# Antibody Fv variants against an Alicyclobacillaceae FAD/NAD(P)-binding domain-containing protein

Target sequence: MDVLIIGGGVAGLSCALYTRKAGMKTLVLDQQKSQISQVKAVFNYPGVAQPISGDQWLSEARQQVTQLGGEIVTATVTGFTTKDRPYTVQTEDGQSYTAPYLVLAVNLGYELLTKHDFTLSVNEHVPSKKIRYVNETSFDGKTPYEGIYVAGLLANVPSQSVIAAGQGAFVGVQIASDFLQKPFMWHD

Starting Fv (VH and VL, each numbered sequentially): VH: EVQLVESGAEVKKPGSSVKVSCKASGGTFSKAEYSWVRQAPGQGLEWMGGIYPEYGKINYAQKFQGRVTITADRSTSTVYMELSGLRSEDTAVYYCARRDDDDPDDETTLWGRGTLVTVSS VL: QSVLTQPPSASGTPGQRVTISCSGSSSDIDDNEVYWYQQLPGTAPKLLIYRDNKRASGVPDRFSGSKSGTSASLAISGLRSEDEADYYCATEDLFDIIKVFGGGTKLTVL

In silico complex, binder last:
């Protein structure tokens, strides 16, 4: 694999779409805990004129990824490496996956993140104050570890699906550009 | 030290409304989440809704949607809950609860003493 | 409609360990944070456990919380007569300020 994306929500699938368009071997490890799955009708996403359920949005996004040759596996991540590239991800079923690019597109829990020297702050865009983001990240999702990115709420974006999609796609474009050693652009 | 002072007990007729207040003192009013939770005699706790004044965020339990209104007044550090269309089954103690999560490793929840609202003909 | 199910009652003798369960769907339990409250007779509730397994300040370490999948548990070790109370689980949404309470468990110390 060229890219491992932990999280099959809006940000993760958006990222995967772009890395696949760039020809990168892309695997999404989906824990099936996406916030949008709880939405009965999506009204706040430009271009979706007829409201669909969050589950239907996810189903259609997954089809886009798999039609481009991306792979999506249901798995719960229990650990990952940050010391040496390529990075390894362990799952609860005992499987192990390795890639030079890693995207953290779901909250893996405080203990797992701080174990790897990530520091966390409250995402002040989310009113519960229960969601945290990785310190020193911005909309580009870059972390101190080369080839490791954060996407979605971990990158301190508001809890809005269209924003998560845009930021996830931006992470995908950056990874693709680094992989290809030139600016990547998808124009149809 | 934060304290919650709730309004006094009330007796109401069916079909009327009640407005219960919860004044917070000794802390930063707007930087906490306030919930209204009721308990009918001999029954369990029932969440009615909440407000986070700093963000202007309000949520209501589906059961009370359309009957409950929660507001906050920053100038008096007071949260209000108004319940309309009262019935005898609305007889309960109404609690105000304040969640402070500035330190995620030392979160607190402070409960008021409760306000008894009795609905009788 | 979120529903958290607790046994209506539980009992134990002093010194024993008791466990109070809180059951729901995966979207109720696994996707949210679980809180536990103690309500002594005639008093307002008191926070025991926040964020699944964190003890509130001043709560003895014989109280512990855990969760797995569709279930959460409050365990009380070294049971004491003063632990006789009603115990409520609750979930708090990760994004909005939405809460759900369980039906409560009356704990009797024999």
């Amino acid at each position: 694999m060229d890219v491992l994306i932990i999280g099959g929500g809006v940000a993760g699938l958006s990222c995967a779409l772009y890395t696949r368009k760039a020809g990168m071997k892309t695997l999404v490890l989906d824990q099936q805990k996406s916030q949008i799955s709880q939405v009965k009708a999506v009204f706040n996403y430009p271009g979706v004129a007829q409201p669909i359920s969050g589950d239907q949005w996810l189903s259609e996004a997954r089809q886009q990824v798999t039609q481009l040759g991306g792979e999506i596996v249901t798995a719960t991540v229990t650990g990952f490496t940050t010391k040496d590239r390529p990075y390894t991800v362990q799952t609860e079923d005992g499987q192990s996956y390795t890639a030079p690019y890693l995207v953290l597109a779901v909250n893996l829990g405080y203990e797992l993140l701080t174990k790897h020297d990530f520091t966390l702050s409250v995402n002040e865009h989310v009113p519960s104050k229960k969601i945290r983001y990785v310190n020193e990240t911005s909309f580009d999702g870059k972390t101190p570890y080369e080839g490791i990115y954060v996407a979605g709420l971990l990158a301190n974006v508001p809890s809005q699906s269209v924003i998560a999609a845009g930021q996830g796609a931006f992470v995908g474009v950056q990874i693709a550009s680094d992989f290809l050693q030139k600016p990547f652009m998808w124009h149809d | 030290e934060v304290q919650l002072v709730e309004s006094g007990a009330e007796v109401k007729k069916p079909g009327s409304s009640v407005k219960v207040s919860c004044k917070a003192s000794g802390g930063t009013f707007s930087k906490a989440e306030y919930s209204w939770v009721r308990q009918a005699p001999g029954q369990g706790l029932e969440w009615m809704g909440g407000i986070y004044p700093e963000y202007g965020k309000i949520n209501y339990a589906q059961k009370f949607q359309g009957r409950v209104t929660i507001t906050a007044d920053r100038s008096t550090s007071t949260v209000y809950m108004e319940l309309s269309g009262l019935r005898s089954e609305d007889t309960a103690v109404y609690y105000c609860a304040r969640r402070d999560d500035d330190d995620p490793d030392d979160e607190t929840t402070l409960w008021g003493r409760g306000t008894l609202v009795t609905v009788s003909s | 409609q979120s529903v958290l199910t607790q046994p209506p009652s539980a009992s134990g003798t002093p010194g024993q360990r008791v466990t109070i369960s809180c059951s729901g769907s995966s979207s109720d339990i696994d996707d949210n944070e679980v809180y536990w409250y103690q309500q002594l007779p005639g008093t307002a509730p008191k926070l025991l456990i926040y964020r699944d397994n964190k003890r509130a300040s001043g709560v003895p370490d014989r109280f512990s919380g855990s969760k797995s999948g569709t279930s959460a548990s409050l365990a009380i070790s070294g049971l004491r007569s003063e632990d006789e109370a009603d115990y409520y689980c609750a979930t708090e949404d990760l994004f909005d300020i939405i809460k759900v309470f369980g039906g409560g468990t009356k704990l009797t110390v024999l």

All structures and effects on binding described here are computational predictions, not measurements.

## Variant 1: VL Glu92 to Asp

VL Glu92, in CDR-L3, packs against target Lys130 and forms a salt bridge with it. Shortening it to Asp is expected to reduce affinity sharply, so the starting sequence remains the working design. The variant yields no reliable binding mode. Because Asp keeps the charge, the likely problem is reach: its carboxylate sits one methylene closer to the backbone.

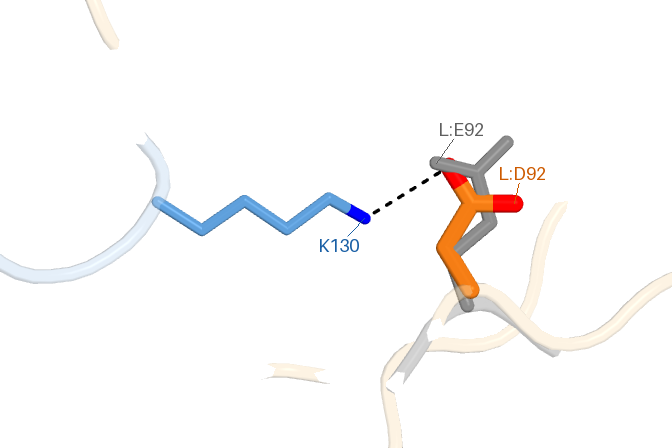
VL Glu92 to Asp beside target Lys130, with the old side chain in gray, the new one in orange and target residues in blue. Each close-up shows one of several predicted models, with close polar atoms joined by dashes; only those that persist from model to model count as bonds in the text.

## Variant 2: VH Asp101 to Asn

In CDR-H3, VH Asp101 rests against target Lys129. Its replacement by Asn is expected to enhance affinity, and the mutation enters the working design. Asn keeps the packing and adds a hydrogen bond to the backbone of target Ser128. An amide can donate hydrogen bonds where a carboxylate cannot, which may suit this stretch of target backbone.

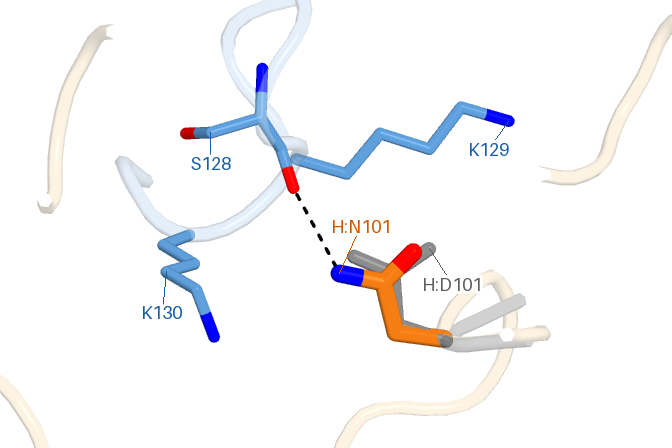
VH Asp101 to Asn, with target Ser128, Lys129 and Lys130.

## Variant 3: VH Lys57 to Tyr

VH Lys57 of CDR-H2 lies against target Pro127. With Tyr here, affinity is expected to rise, and the change is kept. Tyr contacts the same proline, probably offering a broader, firmer surface than the flexible lysine. Elsewhere, VL Asp31 meets target Gln38 and VL Phe95 makes a backbone hydrogen bond with target Ser128, while VH Tyr55 loses its hydrogen bond to target Glu124.

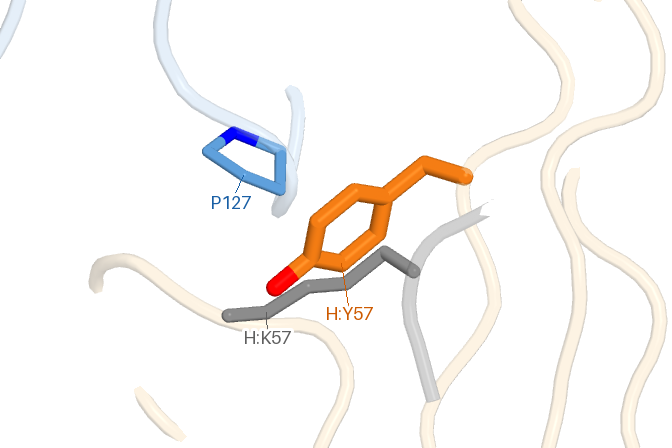
VH Lys57 to Tyr, with target Pro127.

## Variant 4: VH Tyr57 to Glu

The newly installed VH Tyr57, which packs on target Pro127, is changed to Glu. This is expected to reduce affinity, and Tyr stays. Glu still touches the proline. VH Tyr52 and Tyr55 gain hydrogen bonds to target Lys129 and Glu124, respectively, but VH Asn101 loses one to the Lys129 backbone. Since both Lys and Glu trail Tyr, the proline seems to prefer a ring to a charged chain.

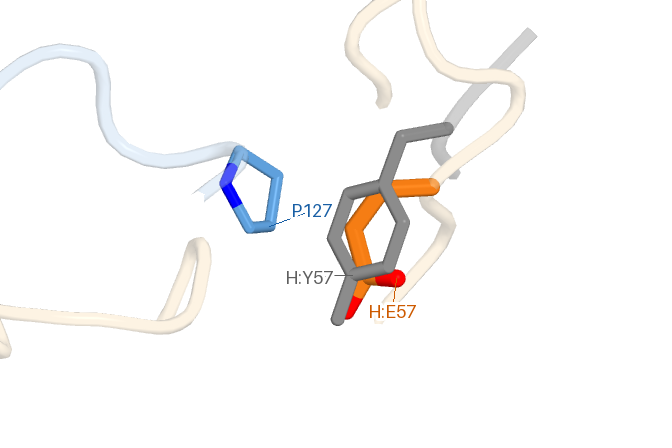
VH Tyr57 to Glu, with target Pro127.

## Variant 5: VH Tyr57 to Trp; VL Tyr35 to His, Lys54 to Asp and Leu94 to Phe

VH Tyr57 covers target Pro127, VL Tyr35 hydrogen-bonds to target Lys130, and VL Lys54 has no consistent partner. VL Leu94 packs against target Lys130 and Ile131 while its backbone bonds to Ser128. Together, the four mutations are expected to reduce affinity greatly, and none is adopted. The complex is not confidently placed. Disturbed surroundings for Lys130 are a plausible cause, but no single mutation can be blamed.

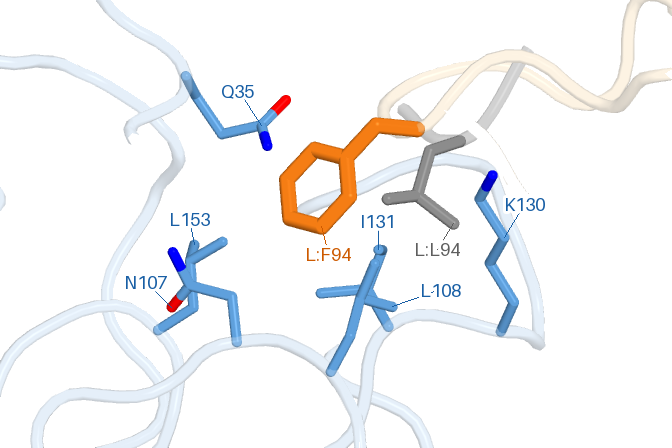
VL Leu94 to Phe, with target Gln35, Asn107, Leu108, Lys130, Ile131 and Leu153.

## Variant 6: VH Asp103 to Glu

VH Asp103, in CDR-H3, only grazes target Arg132. Lengthening it to Glu is expected to leave affinity essentially unchanged, so Asp is retained. The contact remains marginal, suggesting that the extra reach creates no useful charge pair.

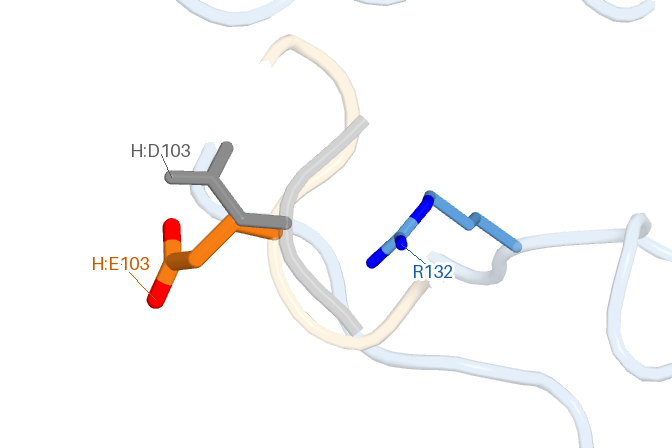
VH Asp103 to Glu, with target Arg132.

## Variant 7: VL Glu92 to Gly

Gly removes the VL Glu92 side chain that pairs with target Lys130. A large reduction in affinity is expected, and the working design keeps Glu. As with Asp, no dependable pose emerges. The two results suggest that this position needs a carboxylate held at glutamate's length.

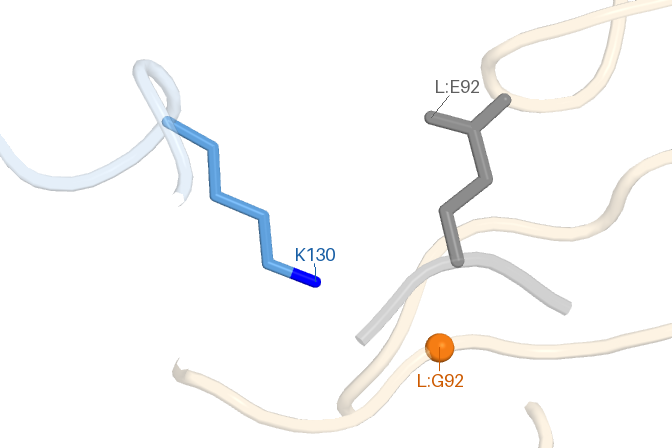
VL Glu92 to Gly, with target Lys130.

## Variant 8: VH Tyr52 to Asn and Asp105 to Gln; VL Leu94 to Arg and Phe95 to Tyr

VH Tyr52 packs on target Pro127 and Lys129 and bonds to the Ser128 backbone, whereas VH Asp105 makes no lasting contact. VL Leu94 adjoins target Lys130 and Ile131, and VL Phe95 nestles among target Gln35, Val126, Ile131 and Leu153. Both VL residues also bond to Ser128 through their backbones.

This set is expected to reduce affinity severely and is discarded. Its binding mode is unresolved. A positive charge beside Lys130 or a hydroxyl in the largely nonpolar Phe95 site could each be costly, although their effects cannot be separated from those of the VH mutations.

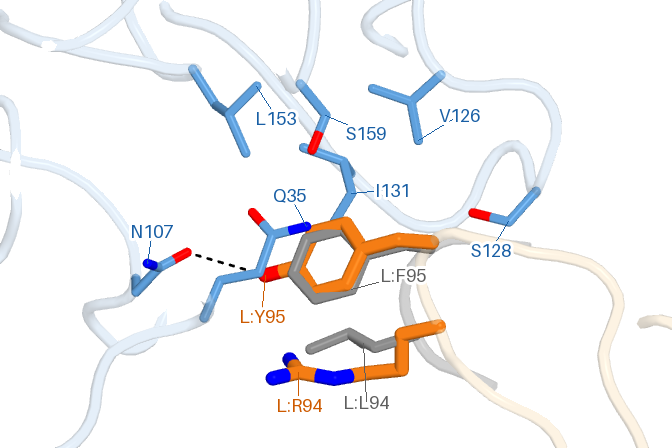
VL Phe95 to Tyr and Leu94 to Arg, with target Gln35, Asn107, Val126, Ser128, Ile131, Leu153 and Ser159.

## Variant 9: VH Tyr55 to Arg

In the working design, VH Tyr55 of CDR-H2 bonds to the backbone of target Pro127 and leans on Lys129. Arg is expected to enhance affinity and is carried forward. It packs against target Glu124 and hydrogen-bonds to that residue's backbone. VH Lys31 and Tyr52 also engage Glu124, by a salt bridge and a hydrogen bond, and the Lys31 backbone bonds to target Lys129. A long, positive side chain plausibly helps organize the interface around this acidic residue.

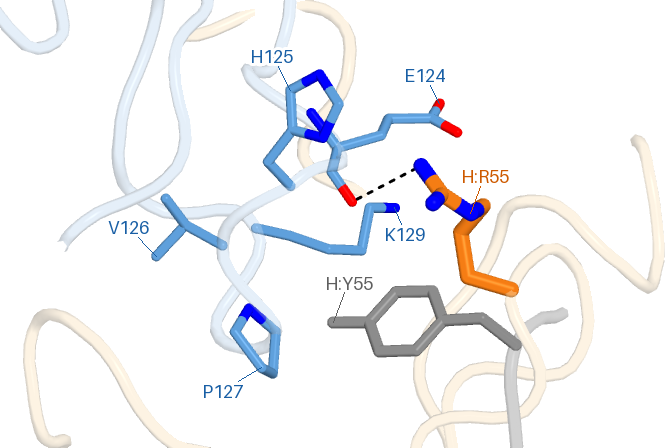
VH Tyr55 to Arg, with target Glu124, His125, Val126, Pro127 and Lys129.

## Variant 10: VH Glu33 to Val

VH Glu33, in CDR-H1, makes only glancing contact with target Lys129. Exchanging it for Val is expected to reduce affinity markedly, and the working design stays as it is. No credible pose is obtained. So slight a contact does not explain the size of the effect, though the charge may matter in this sequence context.

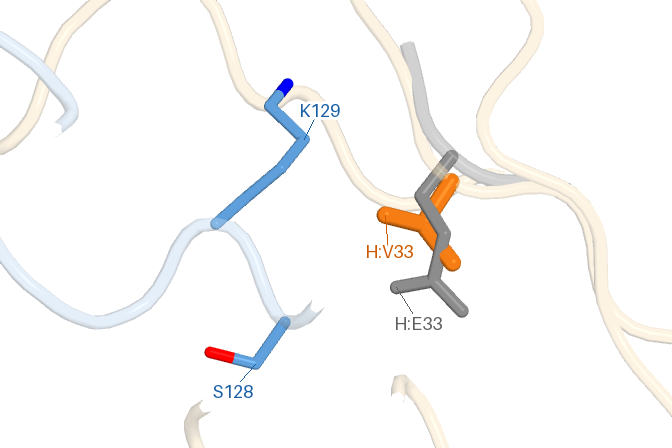
VH Glu33 to Val, overlaid on the working design's pose, with target Ser128 and Lys129.

## Variant 11: VL Leu94 to His

VL Leu94 of CDR-L3 packs against target Lys130 and bonds through its backbone to Ser128. For His, the expectation is a steep reduction in affinity, so Leu remains. His keeps the backbone bond but contacts target Leu108 instead of Lys130. VH Arg55 gains contacts with target Val126 and Pro127, and VL Asp96 with Ser128, while VH Lys31 and Tyr52 release Glu124. The polar ring may fit poorly here and shift the wider interface.

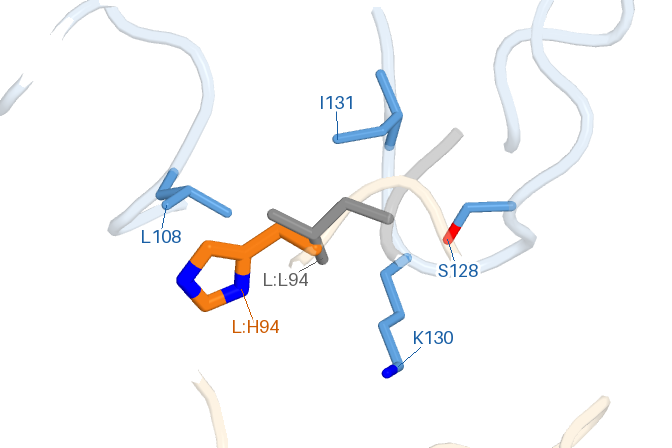
VL Leu94 to His, with target Leu108, Ser128, Lys130 and Ile131.

## Variant 12: VH Lys31 to Glu and Tyr52 to Phe; VL Glu33 to Gln and Asp96 to Ile

VH Lys31 forms a salt bridge with target Glu124, to which VH Tyr52 hydrogen-bonds. VL Glu33 pairs with target Lys130, and VL Asp96 skims target Pro127 and Ser128. The combination is expected to reduce affinity and is not kept.

Both bonds to Glu124 disappear, although Phe preserves the packing. Gln offers Lys130 only a neutral hydrogen bond, and Ile remains peripheral. VH Arg99 gains a bond to the target Ser128 backbone, but VH Asn101 loses one to target Lys129. Weaker polar complementarity probably accounts for the decline, with individual shares unknown.

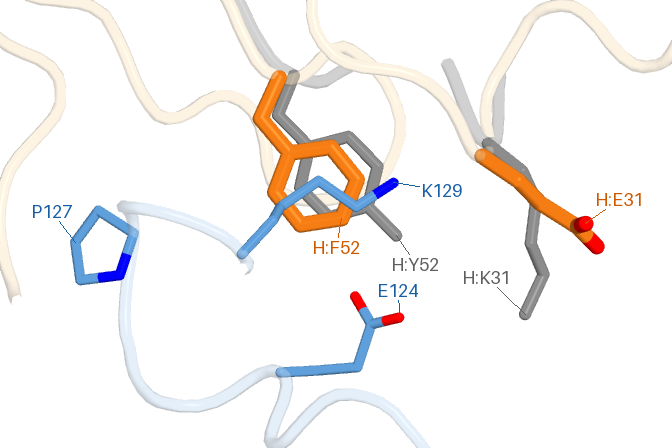
VH Tyr52 to Phe and Lys31 to Glu, with target Glu124, Pro127 and Lys129.

## Variant 13: VH Tyr52 to Gln; VL Leu94 to Met, Phe95 to Met and Asp96 to Leu

VH Tyr52 engages target Glu124 and Lys129. In CDR-L3, VL Leu94 touches target Lys130, Phe95 fits against target Gln35, Val126, Ile131 and Ser159, and Asp96 lies at the edge of the interface. Affinity is expected to fall with these mutations, leaving the working design unaltered.

The methionines preserve the backbone bonds to target Ser128 and similar packing, and VL Leu96 stays marginal. VH Gln52 retains only Lys129, while VH Lys31 and Tyr57 also lose their bonds to Glu124. Losing that cluster may matter, as may replacing rigid rings with flexible chains.

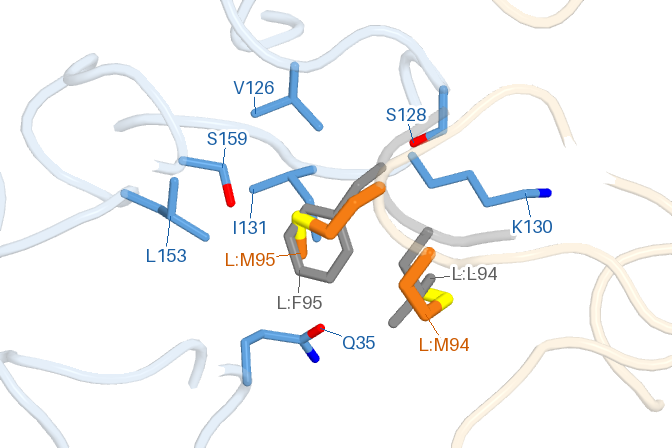
VL Phe95 to Met and Leu94 to Met, with target Gln35, Val126, Ser128, Lys130, Ile131, Leu153 and Ser159.

## Variant 14: VL Asp31 to Asn

VL Asp31, in CDR-L1, sits against target Gln38. No appreciable change in affinity is expected with Asn, and Asp stays in place. The similarly shaped amide makes the same contact, so charge appears unimportant here.

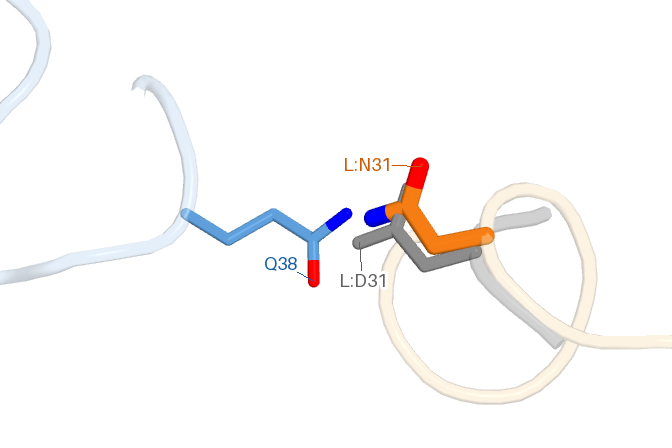
VL Asp31 to Asn, with target Gln38.

## Variant 15: VL Ile97 to Val

VL Ile97 of CDR-L3 packs on target Pro127. Trimming it to Val is expected to reduce affinity, so Ile is kept. Val still reaches the proline, but VH Asn101 loses a hydrogen bond to target Lys129. The smaller side chain may support this target loop less snugly.

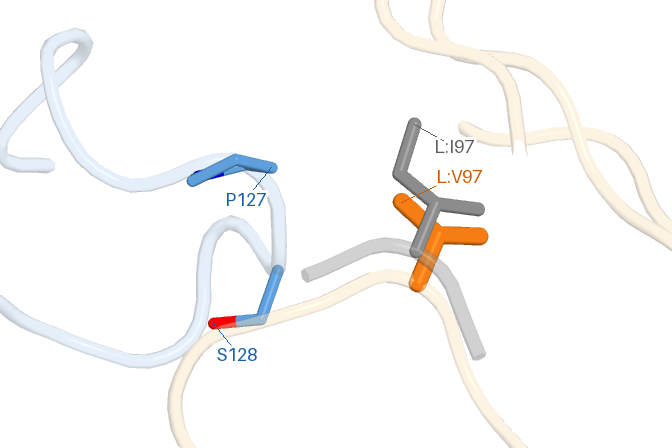
VL Ile97 to Val, with target Pro127 and Ser128.

## Variant 16: VH Glu33 to Val and Pro104 to Ile; VL Asp31 to Ala and Lys99 to Ile

VH Glu33 brushes target Lys129, and VH Pro104 packs against target Tyr110 and Arg132. VL Asp31 contacts target Gln38, while VL Lys99 has no stable partner. These mutations are jointly expected to enhance affinity, and all join the working design.

VH Val33 now packs on Lys129, and Ile104 keeps the proline's partners. VL Ala31 scarcely reaches Gln38, and Ile99 makes no steady contact. VH Arg99 gains contacts with target Ser128 and Lys130, although the salt bridge from VH Lys31 to target Glu124, a hydrogen bond from VH Asn101 and the packing of VL Leu94 are lost. Better nonpolar packing may contribute, but no mutation can be singled out. Val33 alone was strongly unfavorable, so its effect appears to depend on the accompanying changes.

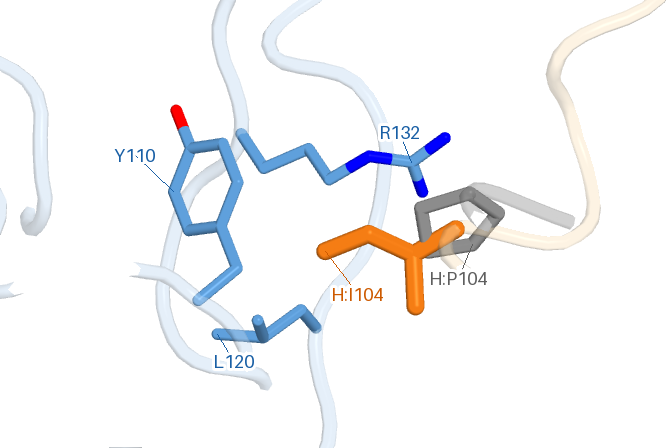
VH Pro104 to Ile, with target Tyr110, Leu120 and Arg132.

## Variant 17: VH Tyr52 to Trp

VH Tyr52 hydrogen-bonds to target Glu124 and packs against it and Lys129. With Trp, affinity is expected to stay about the same, and Tyr is retained. The larger ring adds contact with target Pro127, and VH Arg55 forms a salt bridge with Glu124. These gains may be offset as VH positions 52 and 57 lose their hydrogen bonds to Glu124 and the like-charged VH Glu54 approaches it.

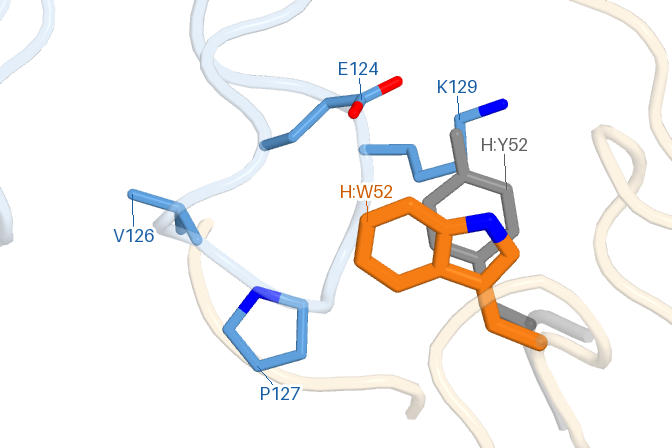
VH Tyr52 to Trp, with target Glu124, Val126, Pro127 and Lys129.

## Final design and the target's preferences

Variant 16 is the best design overall, with a confidently modelled interface and a much higher expected affinity than the starting Fv. It carries VH Val33, Arg55, Tyr57, Asn101 and Ile104, with VL Ala31 and Ile99.

Final sequence: VH: EVQLVESGAEVKKPGSSVKVSCKASGGTFSKAVYSWVRQAPGQGLEWMGGIYPERGYINYAQKFQGRVTITADRSTSTVYMELSGLRSEDTAVYYCARRDNDDIDDETTLWGRGTLVTVSS VL: QSVLTQPPSASGTPGQRVTISCSGSSSDIDANEVYWYQQLPGTAPKLLIYRDNKRASGVPDRFSGSKSGTSASLAISGLRSEDEADYYCATEDLFDIIIVFGGGTKLTVL

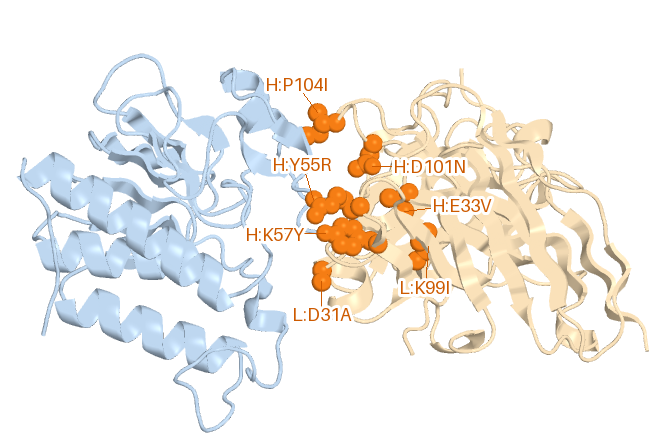
The final complex, with the target in pale blue, the Fv in pale orange and side chains that differ from the start as orange spheres.

The predictions favor a binder that surrounds the target loop from Glu124 to Arg132. Target Lys130 is held by VL Glu92, Glu33 and Tyr35, and a full-length glutamate at VL 92 is the clearest requirement. Target Pro127 favors Tyr at VH 57 and Ile at VL 97. Target Glu124 is well served by Arg at VH 55 and a large aromatic residue at VH 52, while the backbone of target Ser128 and Lys129 suits a neutral amide at VH 101.

Nonpolar side chains complete the modelled interface. VL Leu94 and Phe95 bond to target Ser128 through their backbones, Phe95 fills the patch around target Val126, Ile131 and Leu153, and VH Ile104 lies against target Tyr110 and Arg132. Conservative changes at VH 103 and VL 31 make little difference. The predictions disfavor shortening VL Glu92 or Ile97, placing a charge at VH 57, putting His at VL 94, and introducing VH Val33 without its companion mutations.